Researcher: How should a binder cover a helical surface where leucines, valines and tyrosines lie among lysines, arginines and glutamines? That is the problem at this site on a DUF5082 domain-containing protein from Eubacteriales.

The target sequence is: MAENSAEERRKRARVCEARSEKSAREREKAEKESKRAANEKKIERLKTARDSIQSQKNSAKAKRKKLEKYANGDEIGEWIGKEQTATVYSIEGNVVGQYNTYIERIDDVVDALCNEITRLENENMQLSWDVLHIGSLINSLVNEIRTLCN

The starting minibinder, 92 residues long, is: SLVKALQKQVRSVRKVIRAEIAITRKMSKSGGSPDEELLEILAEILLVVKQFRKSVKKVLKSLGSDPDSGDDDDDDKDERRARRFLDMLDDD

Structure prediction before any mutation:
């Protein structure tokens, strides 16, 4: 009689504890699923931005080509205006070089976007593994509760 | 951080292009003959840089950073300057 009552109290205490643990694990799993979903939306926006910036690099290269044709393909060496001739040579030597640096900076931005996308994809692989692991822990708690209630 | 590195790169590139445009305008005017083809190319470059700044600003917003409002004001000024150059190149 007293032995059975002490055993039933132990079972009820463990069931309460297991239910509390299960609820905590369910909240943890939901938080990780929400983070993964938020990361997916961010990845899609970053991929769109990467593609847009890559397209803008192509536009920048087209303008560079126009600047190079101006500096290299003109017939200004016979022209009497020395300041205008010096300006064209400065464009070829200085402005084109500075614009090449700008195009390199665009590549740096694309690289940074690719790195952030990869980081988020890797985080989501870990979150997916975490979700599976927590699900297994929840299943164990469900089985324990079921056993103790029988 | 990634956001600050992107902002710094965009600012650096914009400053370089603006400096080259200012130098070129000064040289053209001192020669007494405007180089309209060169000014048109440089004006088009300013517009390209503005679109790039917009794209980077969108990335910064996606990453949860506040946009640099000072750069927005400079982009608007550059767009108005580029439009004035293109208007100056119109006939008449």
């Amino acid at each position: 009689m007293a032995e059975n009552s002490a055993e039933e109290r132990r079972k009820r205490a463990r069931v309460c504890e297991a239910r509390s643990e299960k609820s905590a694990r369910e909240r943890e799993k939901a938080e990780k699923e929400s983070k993964r979903a938020a990361n997916e939306k961010k990845i899609e926006r970053l991929k769109t931005a990467r593609d847009s910036i890559q397209s803008q690099k192509n536009s920048a290269k087209a303008k560079r080509k126009k600047l190079e044709k101006y500096a290299n393909g003109d017939e200004i060496g016979e022209w009497i205006g020395k300041e205008q001739t010096a300006t064209v040579y400065s464009i070829e030597g200085n402005v084109v070089g500075q614009y090449n640096t700008y195009i390199e900076r665009i590549d740096d931005v694309v690289d940074a976007l690719c790195n952030e996308i990869t980081r988020l994809e890797n985080e989501n692989m870990q979150l997916s593994w975490d979700v599976l692991h927590i699900g297994s822990l929840i299943n164990s708690l469900v089985n324990e509760i079921r056993t103790l209630c029988n | 951080s990634l956001v600050k590195a992107l902002q710094k790169q965009v600012r650096s590139v914009r400053k370089v292009i603006r400096a080259e445009i200012a130098i070129t305008r000064k040289m053209s005017k001192s020669g007494g003959s405007p180089d309209e083809e060169l000014l048109e190319i440089l004006a088009e470059i300013l517009l390209v840089v503005k679109q790039f700044r917009k794209s980077v600003k969108k990335v910064l917003k996606s990453l949860g950073s506040d946009p640099d409002s000072g750069d927005d004001d400079d982009d608007d000024k550059d767009e108005r300057r580029a439009r004035r150059f293109l208007d100056m190149l119109d006939d008449d």

Modeller: All the structures and binding outcomes here are computed, and none is measured. The binder lays two helices against the target. The first runs along target Val95, Gln98, Tyr102 and Arg105, while the second stretches from target Tyr70 past Leu67 and Gln56 to Lys42. Each variant is made from, and compared with, the incumbent, meaning the best design so far.

Researcher: What happens with valine in place of Ile45 and tyrosine in place of Phe52, both in the second helix?

Modeller: Predicted binding is reduced. Ile45 rests on target Leu67 and Tyr99, and Phe52 on target Ile53, Ile106 and Val109. Shortening one and adding a hydroxyl to the other may spoil that nonpolar fit, but the variant has no reliable placement to inspect. The starting design stays.

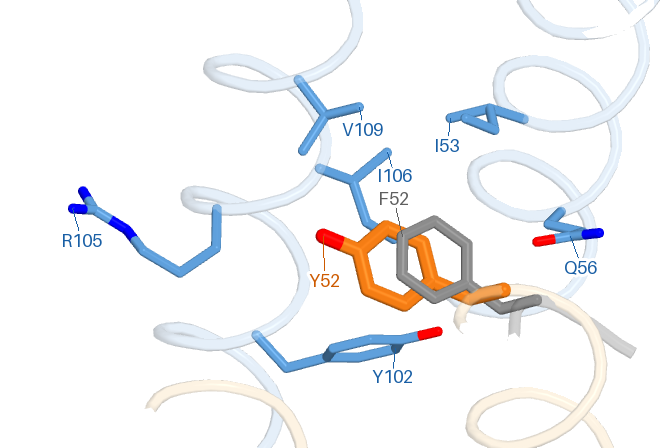
Tyrosine in place of Phe52 near target Ile53, Gln56 and Ile106, with the old side chain gray, the new one orange and target residues blue. Only one of the repeated predictions is pictured each time, with dashes for its possible hydrogen bonds; the text goes by what most predictions agree on, which may be fewer bonds.

Researcher: And phenylalanine in place of Ile17, in the first helix, with aspartate in place of Leu63, in the second?

Modeller: Predicted binding is essentially unchanged. Ile17 only grazes target Tyr99, whereas phenylalanine reaches target Leu67 and Val95. Aspartate exchanges leucine's packing against target Lys42 and Leu46 for a salt bridge to target Arg45. Gains and losses may cancel, and neither substitution is kept.

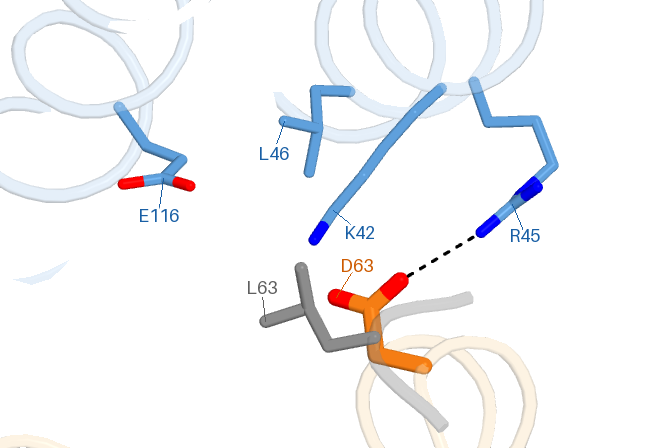
Aspartate in place of Leu63, with target Lys42, Arg45 and Leu46.

Researcher: What about isoleucine in place of Leu42 and proline in place of Leu63?

Modeller: That variant is predicted to bind worse and is dropped. Binder Leu42, in the second helix, originally just brushes target Val95, and the new contacts are too uncertain to describe. Proline lacks a backbone amide hydrogen and could disturb the helix, though its effect is not isolated.

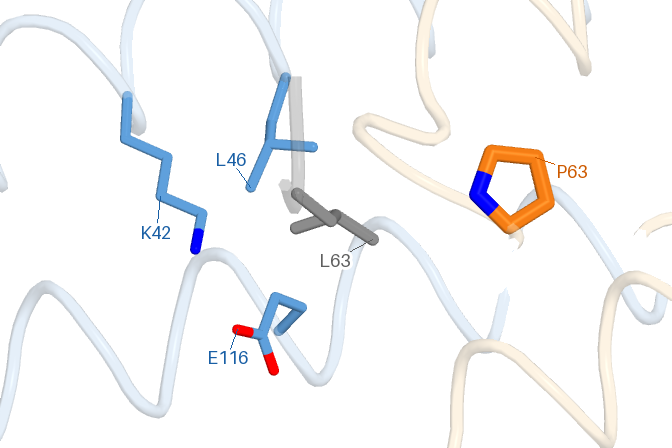
Proline in place of Leu63, overlaid on the earlier pose beside target Lys42 and Leu46.

Researcher: How does arginine in place of Gln9 fare?

Modeller: Predicted binding holds level, so glutamine stays. This first-helix residue lies against target Arg105. Arginine brings a like charge close to it, a repulsion that flexible side chains and water may soften.

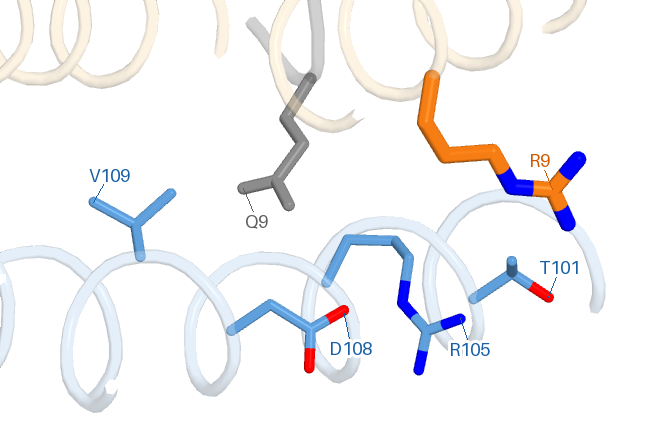
Arginine in place of Gln9, with target Thr101, Arg105 and Asp108.

Researcher: Suppose tyrosine in place of Phe52 comes with glutamine in place of Leu63?

Modeller: The pair is predicted to diminish binding and is discarded. No dependable bound arrangement emerges. Both substitutions add polarity where hydrophobic side chains met the target. Tyrosine at 52 has now appeared in two poorer variants, which casts suspicion on it without proving it responsible.

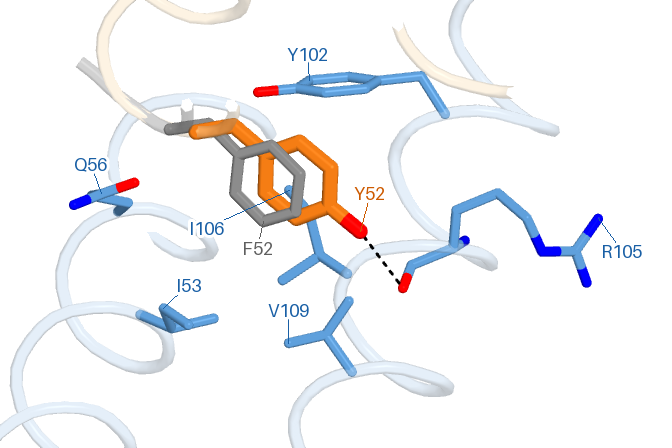
Tyrosine in place of Phe52, with target Ile53, Tyr102, Ile106 and Val109.

Researcher: What does glycine in place of Ser62 do?

Modeller: It leaves predicted binding about the same. Serine, late in the second helix, leans on target Arg45, and glycine instead makes a backbone hydrogen bond to it. The side chain seems dispensable, but the incumbent stands.

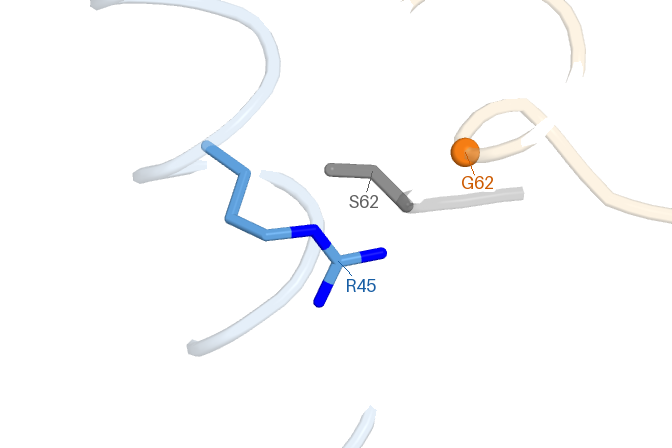
Glycine in place of Ser62, beside target Arg45.

Researcher: And arginine in place of Leu63, on its own?

Modeller: The modelled interface deteriorates, so leucine remains. Its packing against target Lys42 and Leu46 gives way to a complex that cannot be placed with confidence. Repulsion from target Lys42 and Arg45 is a plausible cause, consistent with the tolerance of the aspartate-containing variant.

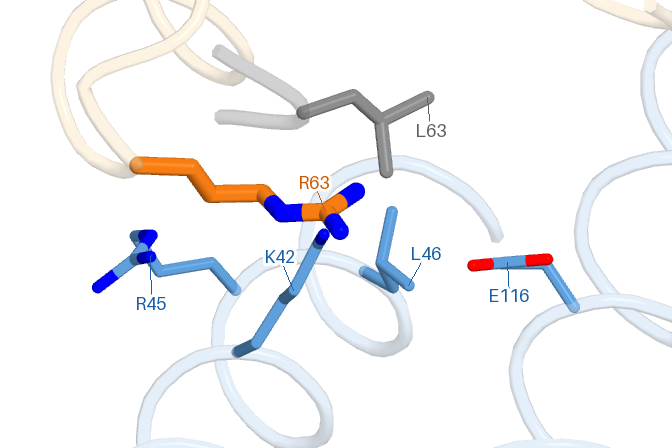
Arginine in place of Leu63, overlaid on the earlier pose near target Lys42, Arg45 and Leu46.

Researcher: What follows from isoleucine in place of Val16 and histidine in place of Asp35?

Modeller: There is no appreciable change in predicted binding. Isoleucine keeps valine's contact with target Gln98 and extends to target Asn94 and Val95. In the binder's connecting loop, histidine gives up aspartate's hydrogen bond to target Tyr70 and settles against target Trp79 and Thr87. The extra packing may merely repay the lost bond, and neither is adopted.

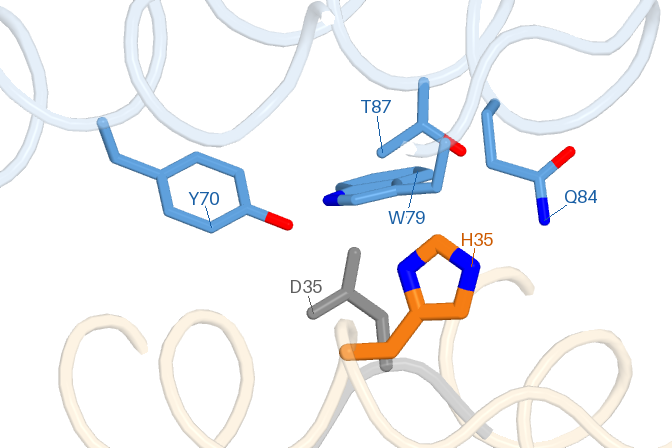
Histidine in place of Asp35, with target Tyr70, Trp79 and Thr87.

Researcher: How about glycine in place of Leu2 and arginine in place of Glu44?

Modeller: Predicted binding is reduced, and both are set aside. Leu2 hardly reaches target Ala112, but Glu44, in the second helix, forms salt bridges with target Lys63 and Lys66. Reversing that charge is the likelier cause, although glycine could also loosen the first helix, and there is no trustworthy pose to check.

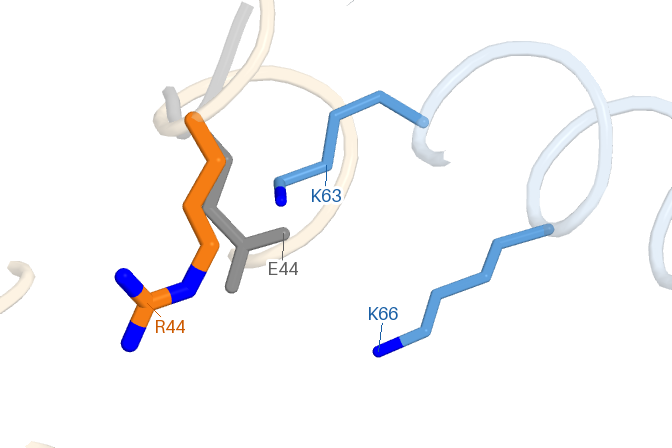
Arginine in place of Glu44, with target Lys63 and Lys66.

Researcher: What of phenylalanine in place of both Glu37 and Leu63?

Modeller: The variant is predicted to bind about as well as the incumbent, which stays. Early in the second helix, position 37 moves its contact from target Tyr70 to target Glu75. At 63, the ring meets target Lys42 and Leu46 just as leucine does, so extra bulk appears to offer little.

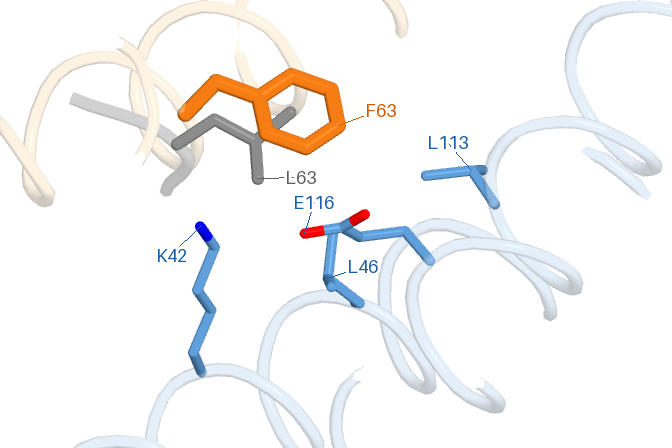
Phenylalanine in place of Leu63, with target Lys42, Leu46 and Leu113.

Researcher: And proline in place of Gly31, in the loop?

Modeller: Predicted binding is effectively unchanged. Neither residue has a persistent contact with the target. The loop seems to accept a stiffer backbone without benefiting, and glycine is retained.

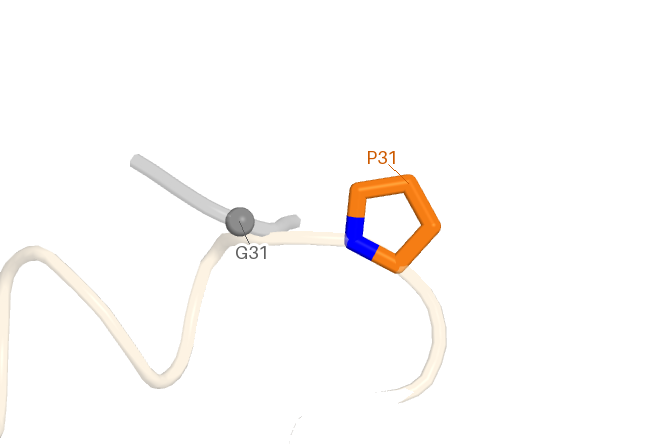
Proline in place of Gly31, with the old binder overlaid on the new pose and no target residue near enough to draw.

Researcher: What comes of arginine in place of Thr24, in the first helix?

Modeller: The modelled interface is neither better nor worse. Threonine has no regular partner, while the longer arginine reaches target Trp79. Binder Val10 and Val13 gain tyrosine contacts, but binder Glu20 leaves target Val95, perhaps offsetting them. Threonine stays.

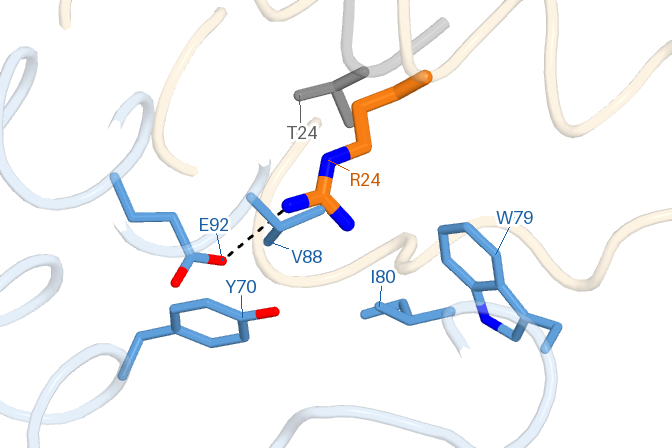
Arginine in place of Thr24, with the old binder overlaid on the new pose near target Tyr70, Trp79 and Val88.

Researcher: What about methionine in place of Ile45?

Modeller: Predicted binding is greatly improved, and this variant becomes the incumbent. Methionine keeps isoleucine's contacts with target Leu67 and Tyr99, adds target Lys63 and Val95, and makes a backbone hydrogen bond to Tyr99. Its longer, unbranched side chain probably fills the space between the target's helices more fully, which would also fit the poorer variant containing the shorter valine.

Elsewhere, binder Leu6 and Val10 meet target Tyr102, and binder Ser12 hydrogen-bonds to target Gln98. The gain comes despite losing hydrogen bonds to target Gln56 and the contact between binder Leu63 and target Leu46.

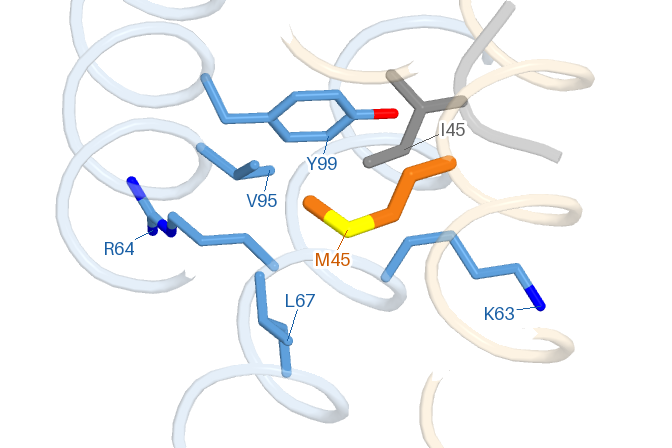
Methionine in place of Ile45, with target Lys63, Leu67, Val95 and Tyr99.

Researcher: With Met45 carried forward, what do alanine in place of Glu37 and valine in place of Phe52 do?

Modeller: Together they are predicted to boost binding, and both join the incumbent. Alanine still touches target Tyr70 but removes a negative charge near target Glu75. Phe52 now lies against target Gln56, and valine holds that contact while adding target Tyr102. Binder Ile17 also gains target Val95, binder Leu42 gains target Ile91, and binder Glu20 hydrogen-bonds to target Asn94. Less repulsion, a closer fit or both could be responsible.

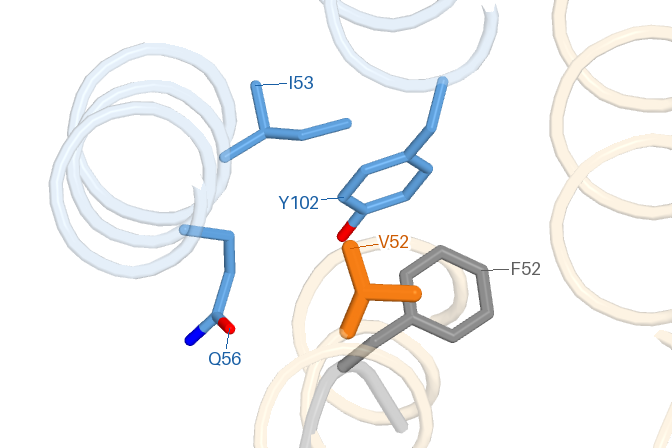
Valine in place of Phe52, with target Ile53, Gln56 and Tyr102.

Researcher: How do methionine in place of Glu20 and phenylalanine in place of Ile41 fare?

Modeller: The modelled interface deteriorates, and the incumbent is kept. Glu20, in the first helix, lies on target Ile91 and Val95 while bonding to Asn94, whereas methionine only skims Val95. In the second helix, phenylalanine adds target Lys63 to isoleucine's contacts with target Lys66, Leu67 and Tyr70. The binder shifts, however, and its Leu6 leaves target Tyr102 and Arg105. Either the lost polar anchor or the larger ring might cause that.

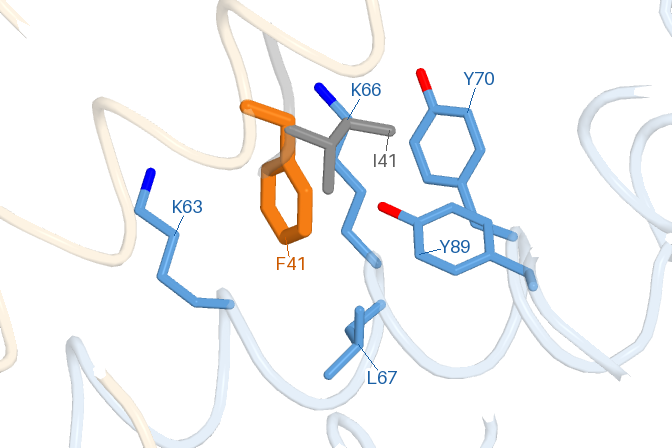
Phenylalanine in place of Ile41, with target Lys63, Lys66, Leu67 and Tyr70.

Researcher: And phenylalanine in place of both Leu38 and Ile41?

Modeller: This variant is predicted to bind far worse and is rejected. Leu38 touches target Tyr70, and its replacement adds a backbone hydrogen bond there and reaches target Thr87 and Ile91. Phe41 again adds target Lys63. Yet binder Ser12, Ile17 and Glu20 lose their respective contacts with target Gln98, Val95 and Ile91, even as other first-helix contacts form. Two rings about a turn apart may crowd the interface and unseat the neighbouring helix.

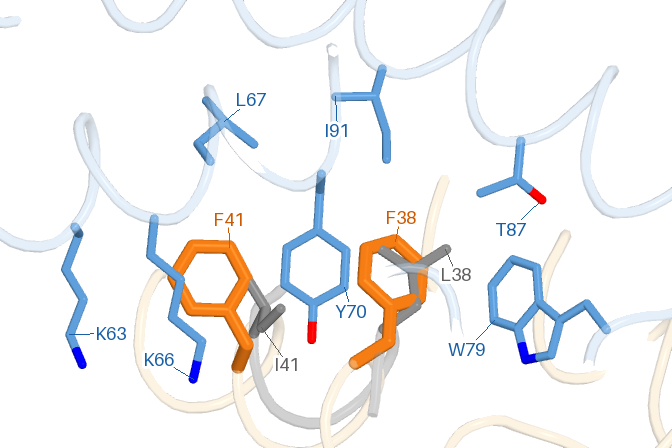
Phenylalanine in place of Leu38 and Ile41, with target Leu67, Tyr70, Thr87 and Ile91.

Researcher: What about methionine in place of Glu20 with threonine in place of Val59?

Modeller: Predicted binding is reduced, so neither is kept. Methionine again forfeits the bond to target Asn94. Val59, in the second helix, nestles against target Val109 and Leu113, while the more polar threonine only brushes target Leu46, Ala49 and Leu113. The binder shifts much as in the other Met20 variant, which points toward that shared substitution without isolating it.

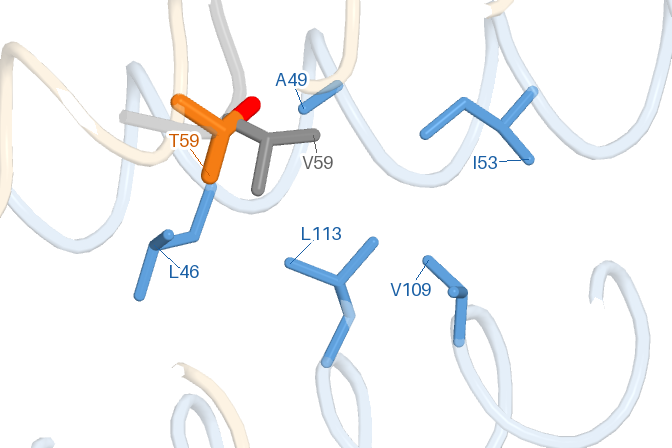
Threonine in place of Val59, with target Leu46, Ala49, Val109 and Leu113.

Researcher: Which design comes out best overall?

Modeller: The one with methionine in place of Ile45, alanine in place of Glu37 and valine in place of Phe52. It is predicted to bind far better than the start, with a confidently modelled interface.

Its sequence is: SLVKALQKQVRSVRKVIRAEIAITRKMSKSGGSPDEALLEILAEMLLVVKQVRKSVKKVLKSLGSDPDSGDDDDDDKDERRARRFLDMLDDD

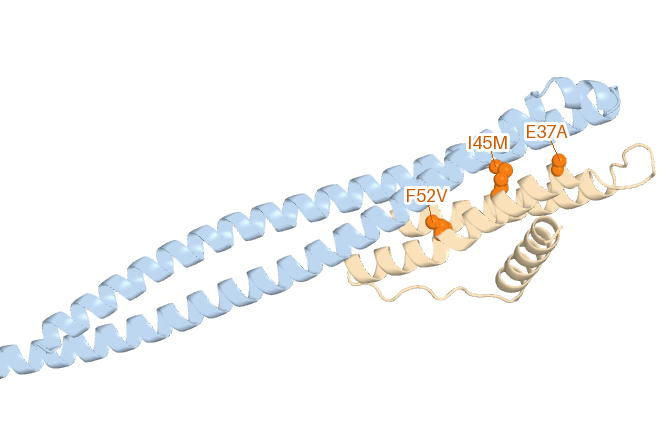
The whole final complex, with the target pale blue, the binder pale orange and the substituted Ala37, Met45 and Val52 side chains as orange spheres.

Researcher: So what does this target want from a binder?

Modeller: The predictions most clearly favor a long, flexible hydrophobic side chain at binder position 45, reaching target Leu67, Val95 and Tyr99. They also favor small, uncharged residues at 37 and 52, as a pair. Aliphatic residues at binder positions 6, 17, 38, 41 and 59 support the modelled interface, along with glutamate at 44 facing target Lys63 and Lys66, and glutamate at 20 bonding to target Asn94.

They disfavor arginine at binder position 63. On the less certain evidence of paired substitutions, they also argue against proline there, tyrosine at 52, arginine at 44, methionine at 20, and phenylalanines at 38 and 41. Added bulk looks useful only where both binder helices can stay seated against the target.